A binder for this site has to cover exposed hydrocarbon on the target's strands while accommodating the charged side chains and backbone groups around them, which pay a price for losing contact with water. The target is the motility quorum-sensing regulator, toxin of MqsA, from Cytophagales.

Target sequence: MVTEEDVNCFLREFKEKMKIYEVLFINREKNTNTLLALEITPNKRIEILKALQAKDYSEGPKPEILYNGADMWVFGYLLKKKEIYIKITMGQTNNPVICISFHIAEHKMSYPFKTNKHNEKSNHRQRNDID

Starting minibinder, 72 residues: MTIVEELFRVLEAQPGQSAEIQLEILAFIAQDVFAGDPQTSGDSTEEEREEGERAYEETRDYLKKQEEKENQ

Predicted complex (target, then binder):
């Protein structure tokens, strides 16, 4: 069973590899049309990938069955009141990480590790520092 | 637009990639088609999935032949 720490580990590794190799965005029409629909620049996608957290995790790892490529991981991200479906993978050794999907979600997504962050931000339940 | 046309169009939209990376791109597109994931492939039919798999394999074979010729 996938744990929140598994997601944190993946995201840490993915983000470190982004710094070294770059991100390859697959230019399917659904993905590129999303940039127009959201009125965002290509660079905004990189900023969103860097901002992903375990709370954004939805599904995966999903195996790449045909050619035993790296596992695929699915995240959702809310931007401009639209839920963005994001599928990313570590890619092959010494090659870029890959963003396979980046488009407005067509179906409701689930978030196994999402908590009620708004209630946590009240911090009134926390009272003080835990030092 | 057919799945074959989409695979070909994606390769045309990402020029300058090595054959290895082009195959990786195609593998993930084909995987989405075969998995039937409604978020990425929509409701593809079995015929469309089989056509996509054939197109991927033909492209792989073509790229391998080109790579072998360059290495001779």
């Amino acid at each position: 069973m996938v744990t929140e720490e598994d997601v944190n580990c993946f995201l840490r590794e993915f983000k470190e590899k982004m710094k070294i190799y770059e991100v390859l965005f697959i230019n399917r029409e659904k993905n590129t049309n999303t940039l127009l629909a959201l009125e965002i620049t290509p660079n905004k996608r990189i900023e969103i990938l860097k901002a992903l957290q375990a709370k954004d995790y939805s599904e995966g790892p999903k195996p790449e069955i045909l050619y035993n490529g790296a596992d695929m991981w699915v995240f959702g991200y809310l931007l401009k009141k639209k839920e963005i479906y994001i599928k990313i993978t570590m890619g092959q050794t010494n090659n870029p990480v890959i963003c396979i999907s980046f488009h407005i979600a067509e179906h409701k997504m689930s978030y196994p590790f999402k908590t009620n962050k708004h209630n946590e931000k009240s911090n009134h339940r926390q009272r003080n520092d835990i030092d | 637009m057919t799945i074959v046309e989409e695979l070909f169009r994606v390769l045309e939209a990402q020029p300058g990639q090595s054959a290895e990376i082009q195959l990786e791109i195609l593998a993930f597109i084909a995987q989405d088609v075969f998995a039937g994931d409604p978020q990425t492939s929509g409701d593809s039919t079995e015929e469309e999935r089989e056509e996509g798999e054939r197109a991927y394999e033909e492209t792989r074979d073509y790229l391998k032949k080109q790579e072998e010729k360059e290495n001779q």

Nothing here is measured: structures and binding effects alike are computational predictions. Each variant is built from the running best and compared with it. Residues belong to the binder unless labelled as the target's.

## Variant 1

Problem: True or false: E20K+Q39F is predicted to outperform the starting design in binding the target.

Solution: False, the two roughly tie, and the start is retained. Loop residue F39 loses glutamine's hydrogen bonds but lies against target Y85, H107 and M109, while K20 meets target Q92. New packing may offset the lost polar contacts.

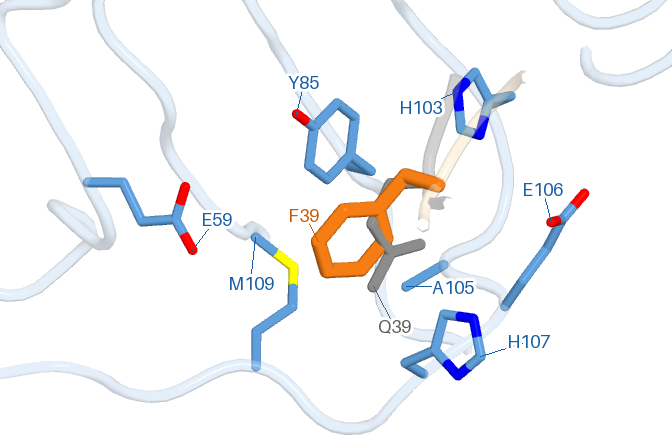
Q39F near target Y85, H107 and M109, with the old side chain gray, the new one orange and target residues blue. Throughout, dashed lines are the polar contacts of just the one model drawn; the description keeps to bonds found in a majority of the models.

## Variant 2

Problem: Does E6D+R9N+R60Q weaken or strengthen the predicted grip?

Solution: It weakens it, and no reliable bound structure emerges. E6 in helix 1 forms a salt bridge with target R28, which a shorter aspartate might make less comfortably. R9 and R60 have little or no target contact, but their substitutions cannot be excluded as causes.

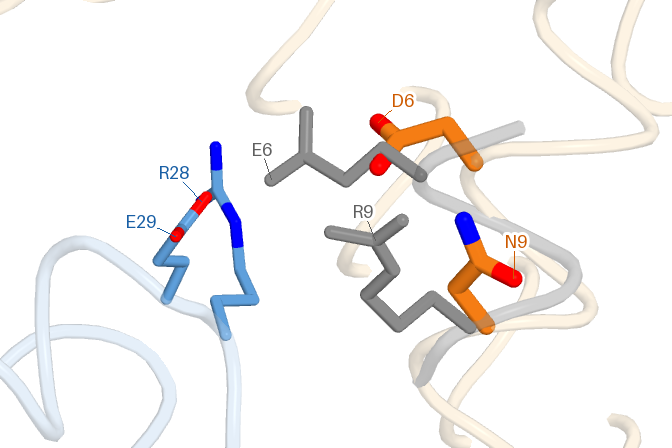
E6D+R9N beside target R28 and E29.

## Variant 3

Problem: Characterise the computed binding outcome of I25Y+F28I.

Solution: Impaired binding, with the binder's placement uncertain. In helix 2 of the running best, I25 rests on target L24 and I26, and F28 sits among target E64, M72, T89, I98 and I100. Enlarging one while shrinking the other plausibly spoils this largely hydrophobic fit.

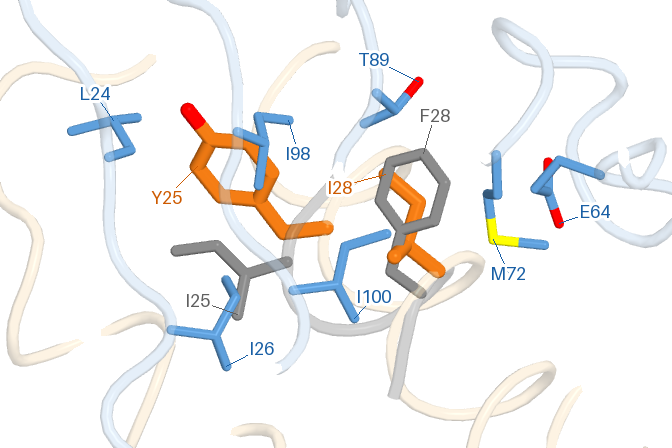
I25Y+F28I among target L24, I26, M72, I98 and I100.

## Variant 4

Problem: Is F28Y expected to make this a better binder?

Solution: Yes, and it becomes the running best. The ring keeps its neighbours, while the added hydroxyl hydrogen-bonds to target T89 and the backbone of target A70. In this design, the gain probably comes from finding polar partners without sacrificing packing.

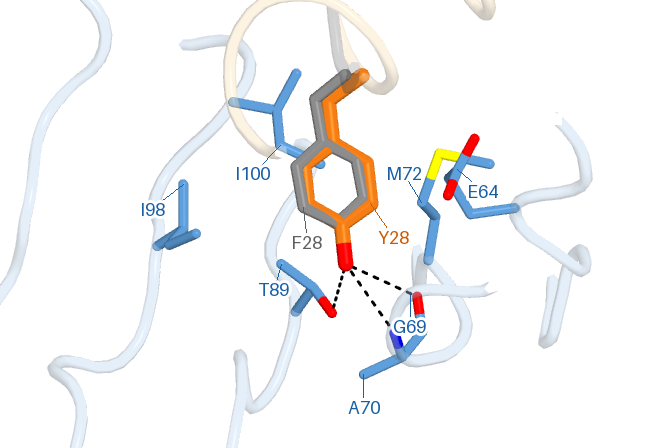
F28Y among target A70, M72, T89, I98 and I100.

## Variant 5

Problem: Up, down or flat: how does V10W+E20I+A30L affect predicted binding?

Solution: Down, with no dependable model of the complex. V10 in helix 1 nestles against target R28, where tryptophan may be too bulky. E20 and A30 only graze the target, though changing them could also contribute.

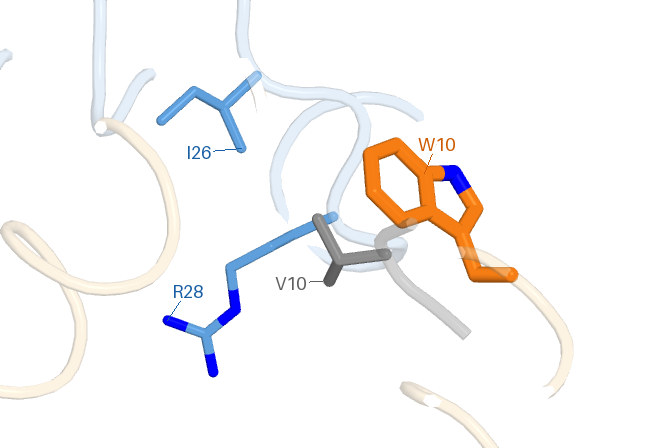
V10W, overlaid on the earlier design's pose, near target I26 and R28.

## Variant 6

Problem: How does Q31A alter modelled recognition of the target?

Solution: Recognition is essentially unchanged, and Q31 stays. Alanine at this helix 2 position gives up a hydrogen bond to target E64 but still touches target M72, suggesting that the bond adds little.

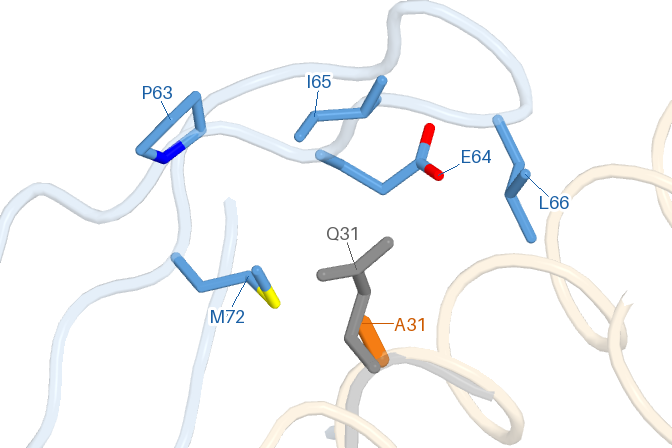
Q31A beside target E64, I65 and M72.

## Variant 7

Problem: True or false: Q14Y+A27K+Q31G is predicted to outperform the running best.

Solution: False, it falls far short and cannot be placed reliably. Loop residue Q14 originally hydrogen-bonds to target F25 and N27, while A27 and Q31 contact target E64. Disturbing both patches may be costly, and glycine could also loosen helix 2.

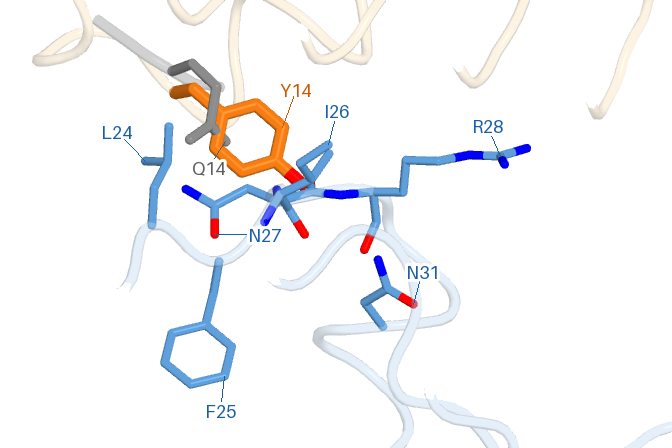
Q14Y, overlaid on the earlier design's pose, near target F25, I26 and N27.

## Variant 8

Problem: Would you expect S41A+G42L to weaken or strengthen the grip?

Solution: It greatly strengthens the predicted grip, and both substitutions carry forward. These loop positions go from no steady contact to merely brushing target R28, with A41 also near target K30. Elsewhere, E6 and R9 gain hydrogen bonds, while A13 and Q14 lose bonds to target N27 and R9 loses a salt bridge to target E29. The loop may help reseat the binder, but its own contacts do not explain so large a gain.

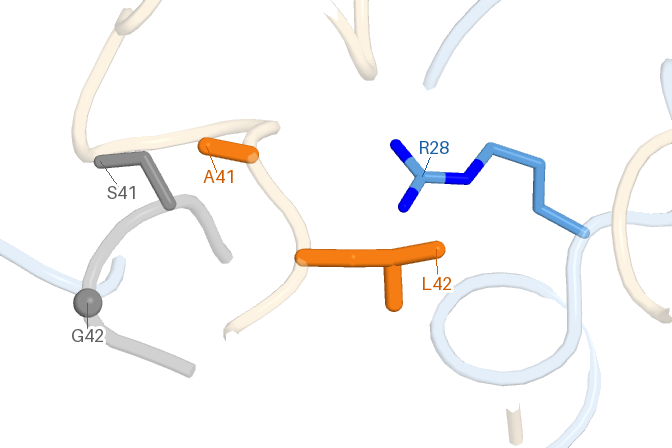
S41A+G42L near target R28, with the old binder overlaid on the new pose.

## Variant 9

Problem: Characterise the predicted binding outcome of Q14R+D32F.

Solution: Severely impaired binding, without a trustworthy bound structure. D32 in helix 2 forms salt bridges with target R28 and K87, which phenylalanine cannot replace. That loss is the likelier cause, since Q14 now hardly meets the target, but the two substitutions are not tested separately.

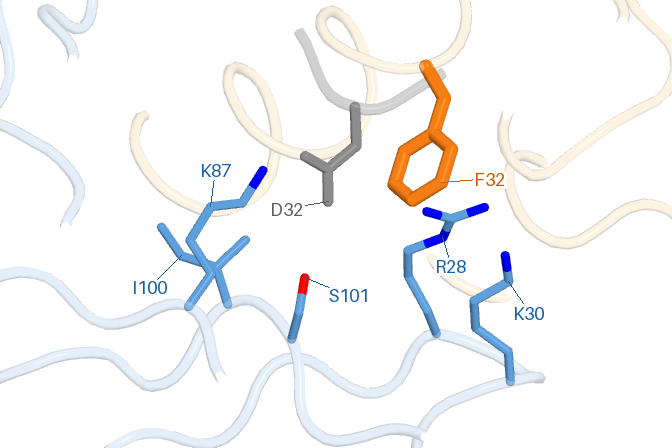
D32F, overlaid on the earlier design's pose, near target R28 and K87.

## Variant 10

Problem: Does Q14L+A55Y+E67K make a better binder in the predictions?

Solution: Yes, and all three join the running best. Neither L14 nor Y55 in helix 3 steadily touches the target, and K67 hydrogen-bonds to target Y67 as E67 does. The benefit may be indirect: E20 leaves target N95 to lie against target Y67 and hydrogen-bond with it. No single substitution can claim the credit.

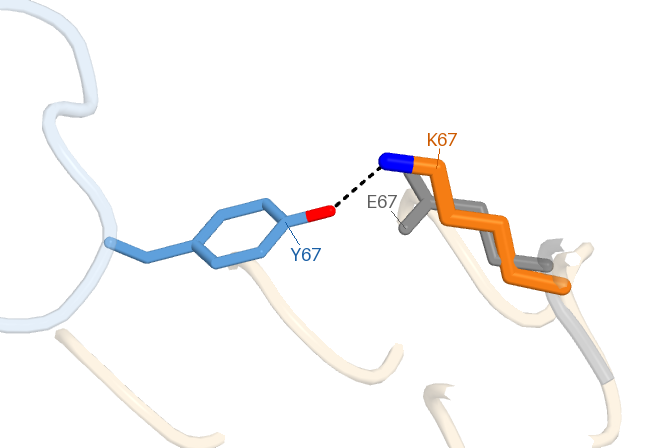
E67K beside target Y67.

## Variant 11

Problem: Up, down or flat: where does V33T+Y56Q send computed binding?

Solution: Sharply down, leaving the binding arrangement unresolved. V33 only skims target R28, and Y56 target L66, so direct contacts explain little. More polar side chains here might destabilise the binder's own fold.

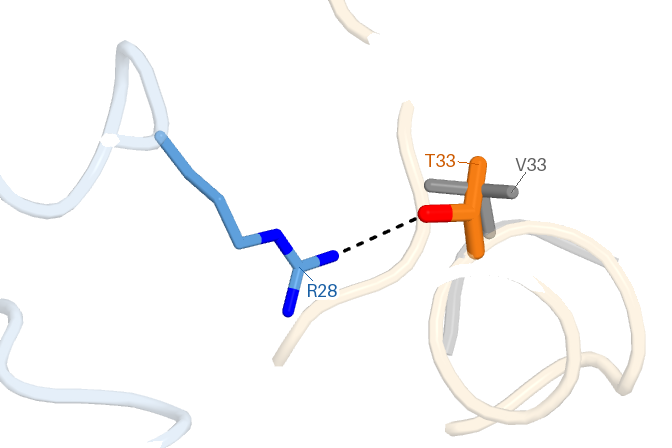
V33T beside target R28.

## Variant 12

Problem: How does E20S alter predicted recognition?

Solution: Recognition worsens greatly. Serine in helix 2 hydrogen-bonds to target Q92 but abandons target Y67, and R9 loses its bonds to target N27 and T32. Reaching target Y67 appears valuable. This fits the earlier tie for E20K+Q39F, where E20 has no such contact to lose.

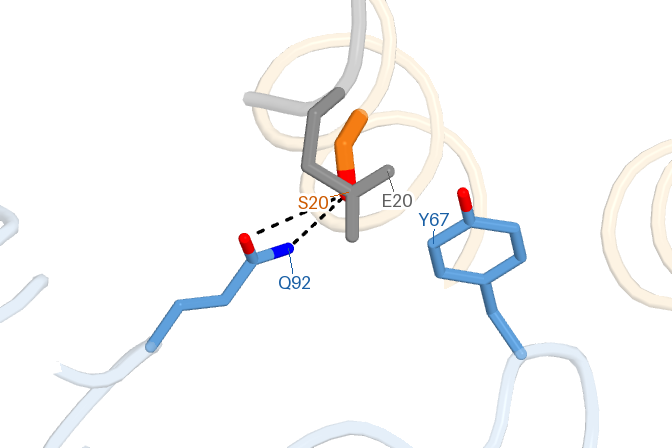
E20S with target Y67 and Q92.

## Variant 13

Problem: True or false: I29V+A35L is expected to bind better than the running best.

Solution: True, and it takes over as the running best. V29 preserves isoleucine's contacts with target I26 and R28, while L35, further along helix 2, reaches target I65 where alanine makes no lasting contact. The added hydrophobic contact is a plausible cause, though either substitution may contribute.

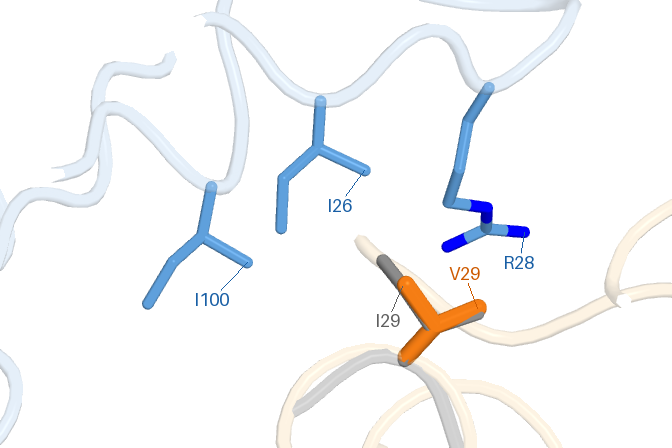
I29V near target I26, R28 and I100.

## Variant 14

Problem: Does Y28F weaken or strengthen the modelled grip?

Solution: Neither, the grip is essentially unchanged, and Y28 stays. Phenylalanine loses the hydrogen bonds to target A70 and T89 but keeps the ring's packing. The hydroxyl's earlier advantage therefore seems to depend on the surrounding design.

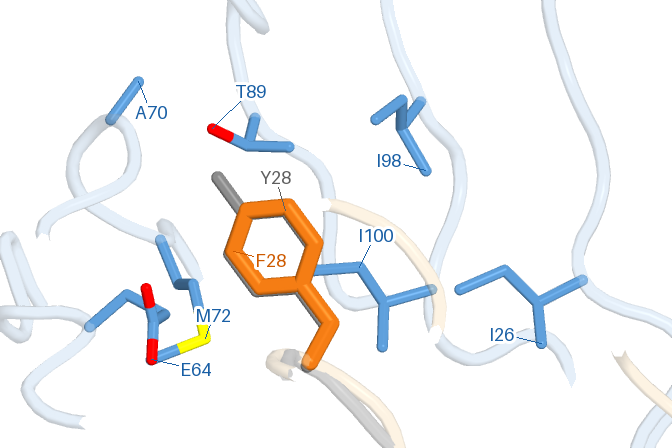
Y28F among target A70, M72, T89, I98 and I100.

## Variant 15

Problem: Characterise the modelled binding outcome of I21A+I25W+V29A.

Solution: Greatly impaired binding. A21 no longer reaches target N95, and A29 retains only a glancing contact with target I26. W25 spreads over target L24, F25 and I26, but one large ring apparently cannot replace packing distributed along the helix, and may itself fit poorly.

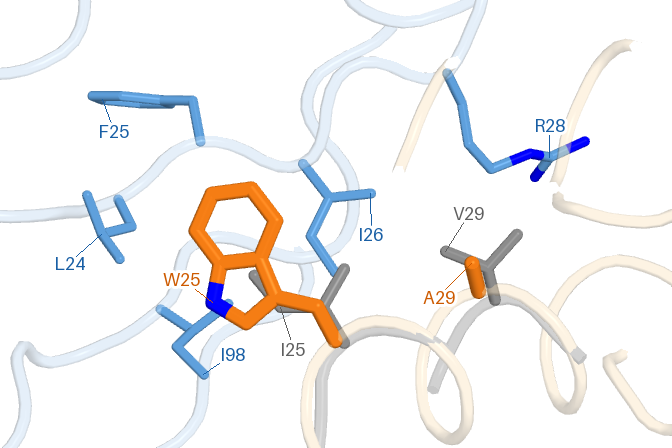
I25W+V29A near target L24, F25, I26 and R28.

## Variant 16

Problem: Is E6D+Q31V predicted to make this a better binder?

Solution: No, a worse one. D6 keeps the salt bridge to target R28 but loses the bond to the backbone of target E29, and R9's hydrogen bonds disappear too. V31 touches target L66 but cannot make glutamine's bonds to the backbone of target P63 and I65. Both variants containing E6D fare worse, which casts suspicion on the shorter acid without isolating it.

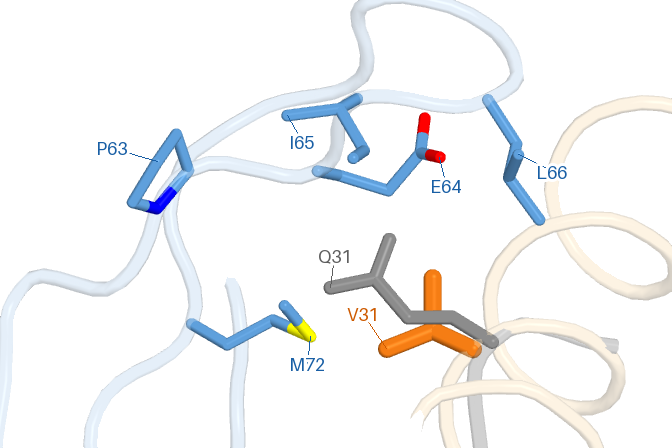
Q31V beside target P63, I65 and L66.

## Variant 17

Problem: Up, down or flat: how does R9Q+L14Q+P15K affect expected binding?

Solution: Flat, so the running best stands. Q9 loses arginine's contacts with target N27, E29 and T32, while Q14 and K15 offer little or no contact. R9's bonds thus seem dispensable, and their loss alone is unlikely to explain the results for E20S or E6D+Q31V.

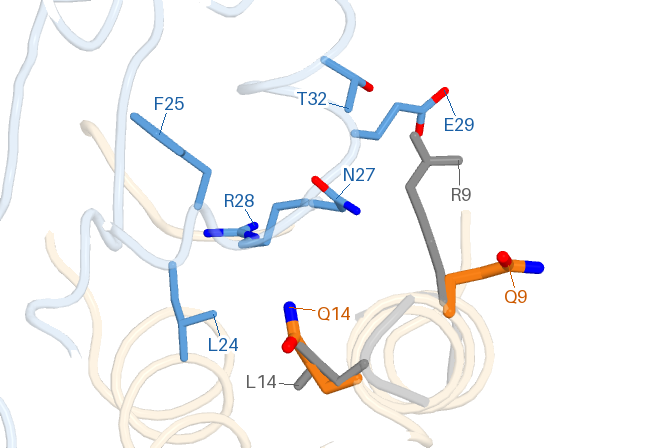
R9Q+L14Q near target F25, N27, E29 and T32.

## Variant 18

Problem: How does M1N+Y28N alter computed recognition of the target?

Solution: Recognition becomes much worse. Of tyrosine's partners, N28 keeps only target I100, and N1 loses methionine's contact with target E29. Given that phenylalanine is tolerated at position 28, the missing ring is the probable cause, although M1N may share the blame.

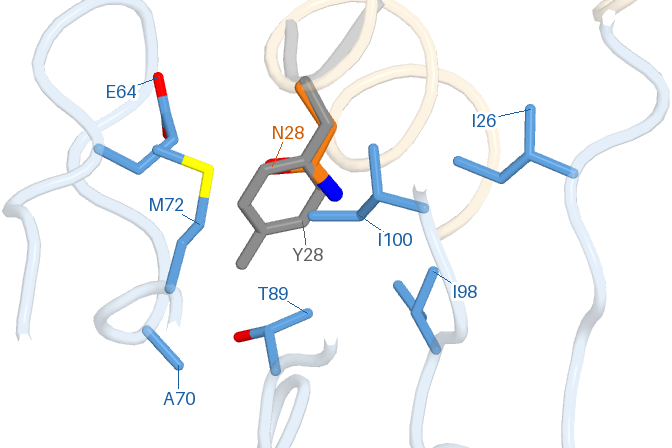
Y28N among target M72, T89, I98 and I100.

## What the target wants

The best design overall is variant 13, which carries Q14L+F28Y+I29V+A35L+S41A+G42L+A55Y+E67K and is predicted to bind far better than the start, with a confidently modelled interface.

Final sequence: MTIVEELFRVLEALPGQSAEIQLEILAYVAQDVFLGDPQTALDSTEEEREEGERYYEETRDYLKKQKEKENQ

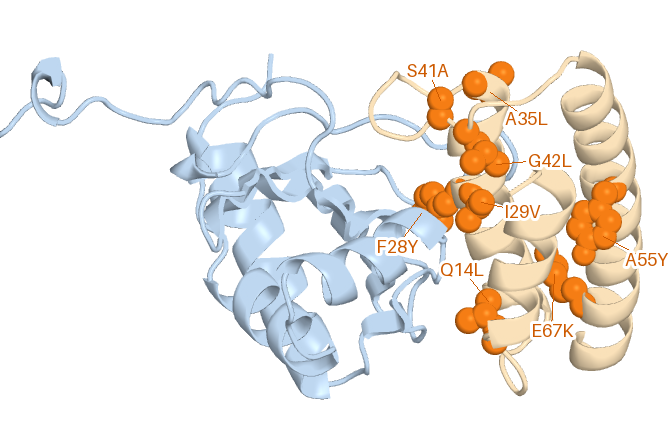
The whole final complex, with the target pale blue, the binder pale orange and side chains that differ from the start as orange spheres.

The predictions favor an interface carried by helix 2, with an aromatic ring at position 28 against target M72, T89, I98 and I100. Tyrosine matches or beats phenylalanine there. Around it, they favor medium-sized aliphatic side chains: I21, I25, V29 and L35.

At the polar rim, the favored design has D32 paired with target R28 and K87, E20 reaching target Y67, and E6 in helix 1 meeting target R28. The loop pair A41 and L42, and the group L14, Y55 and K67, each improve predicted binding despite adding little direct contact. Positions 9, 31 and 39 can give up hydrogen bonds in some variants at little predicted cost.

The predictions argue against shortening E20 to serine. Less certainly, because these changes come in combinations, they also disfavor removing the ring at 28 or the charge at 32, shortening E6, placing bulky aromatics at 10 or 25, trimming 21 and 29 to alanine, and making 33 and 56 more polar.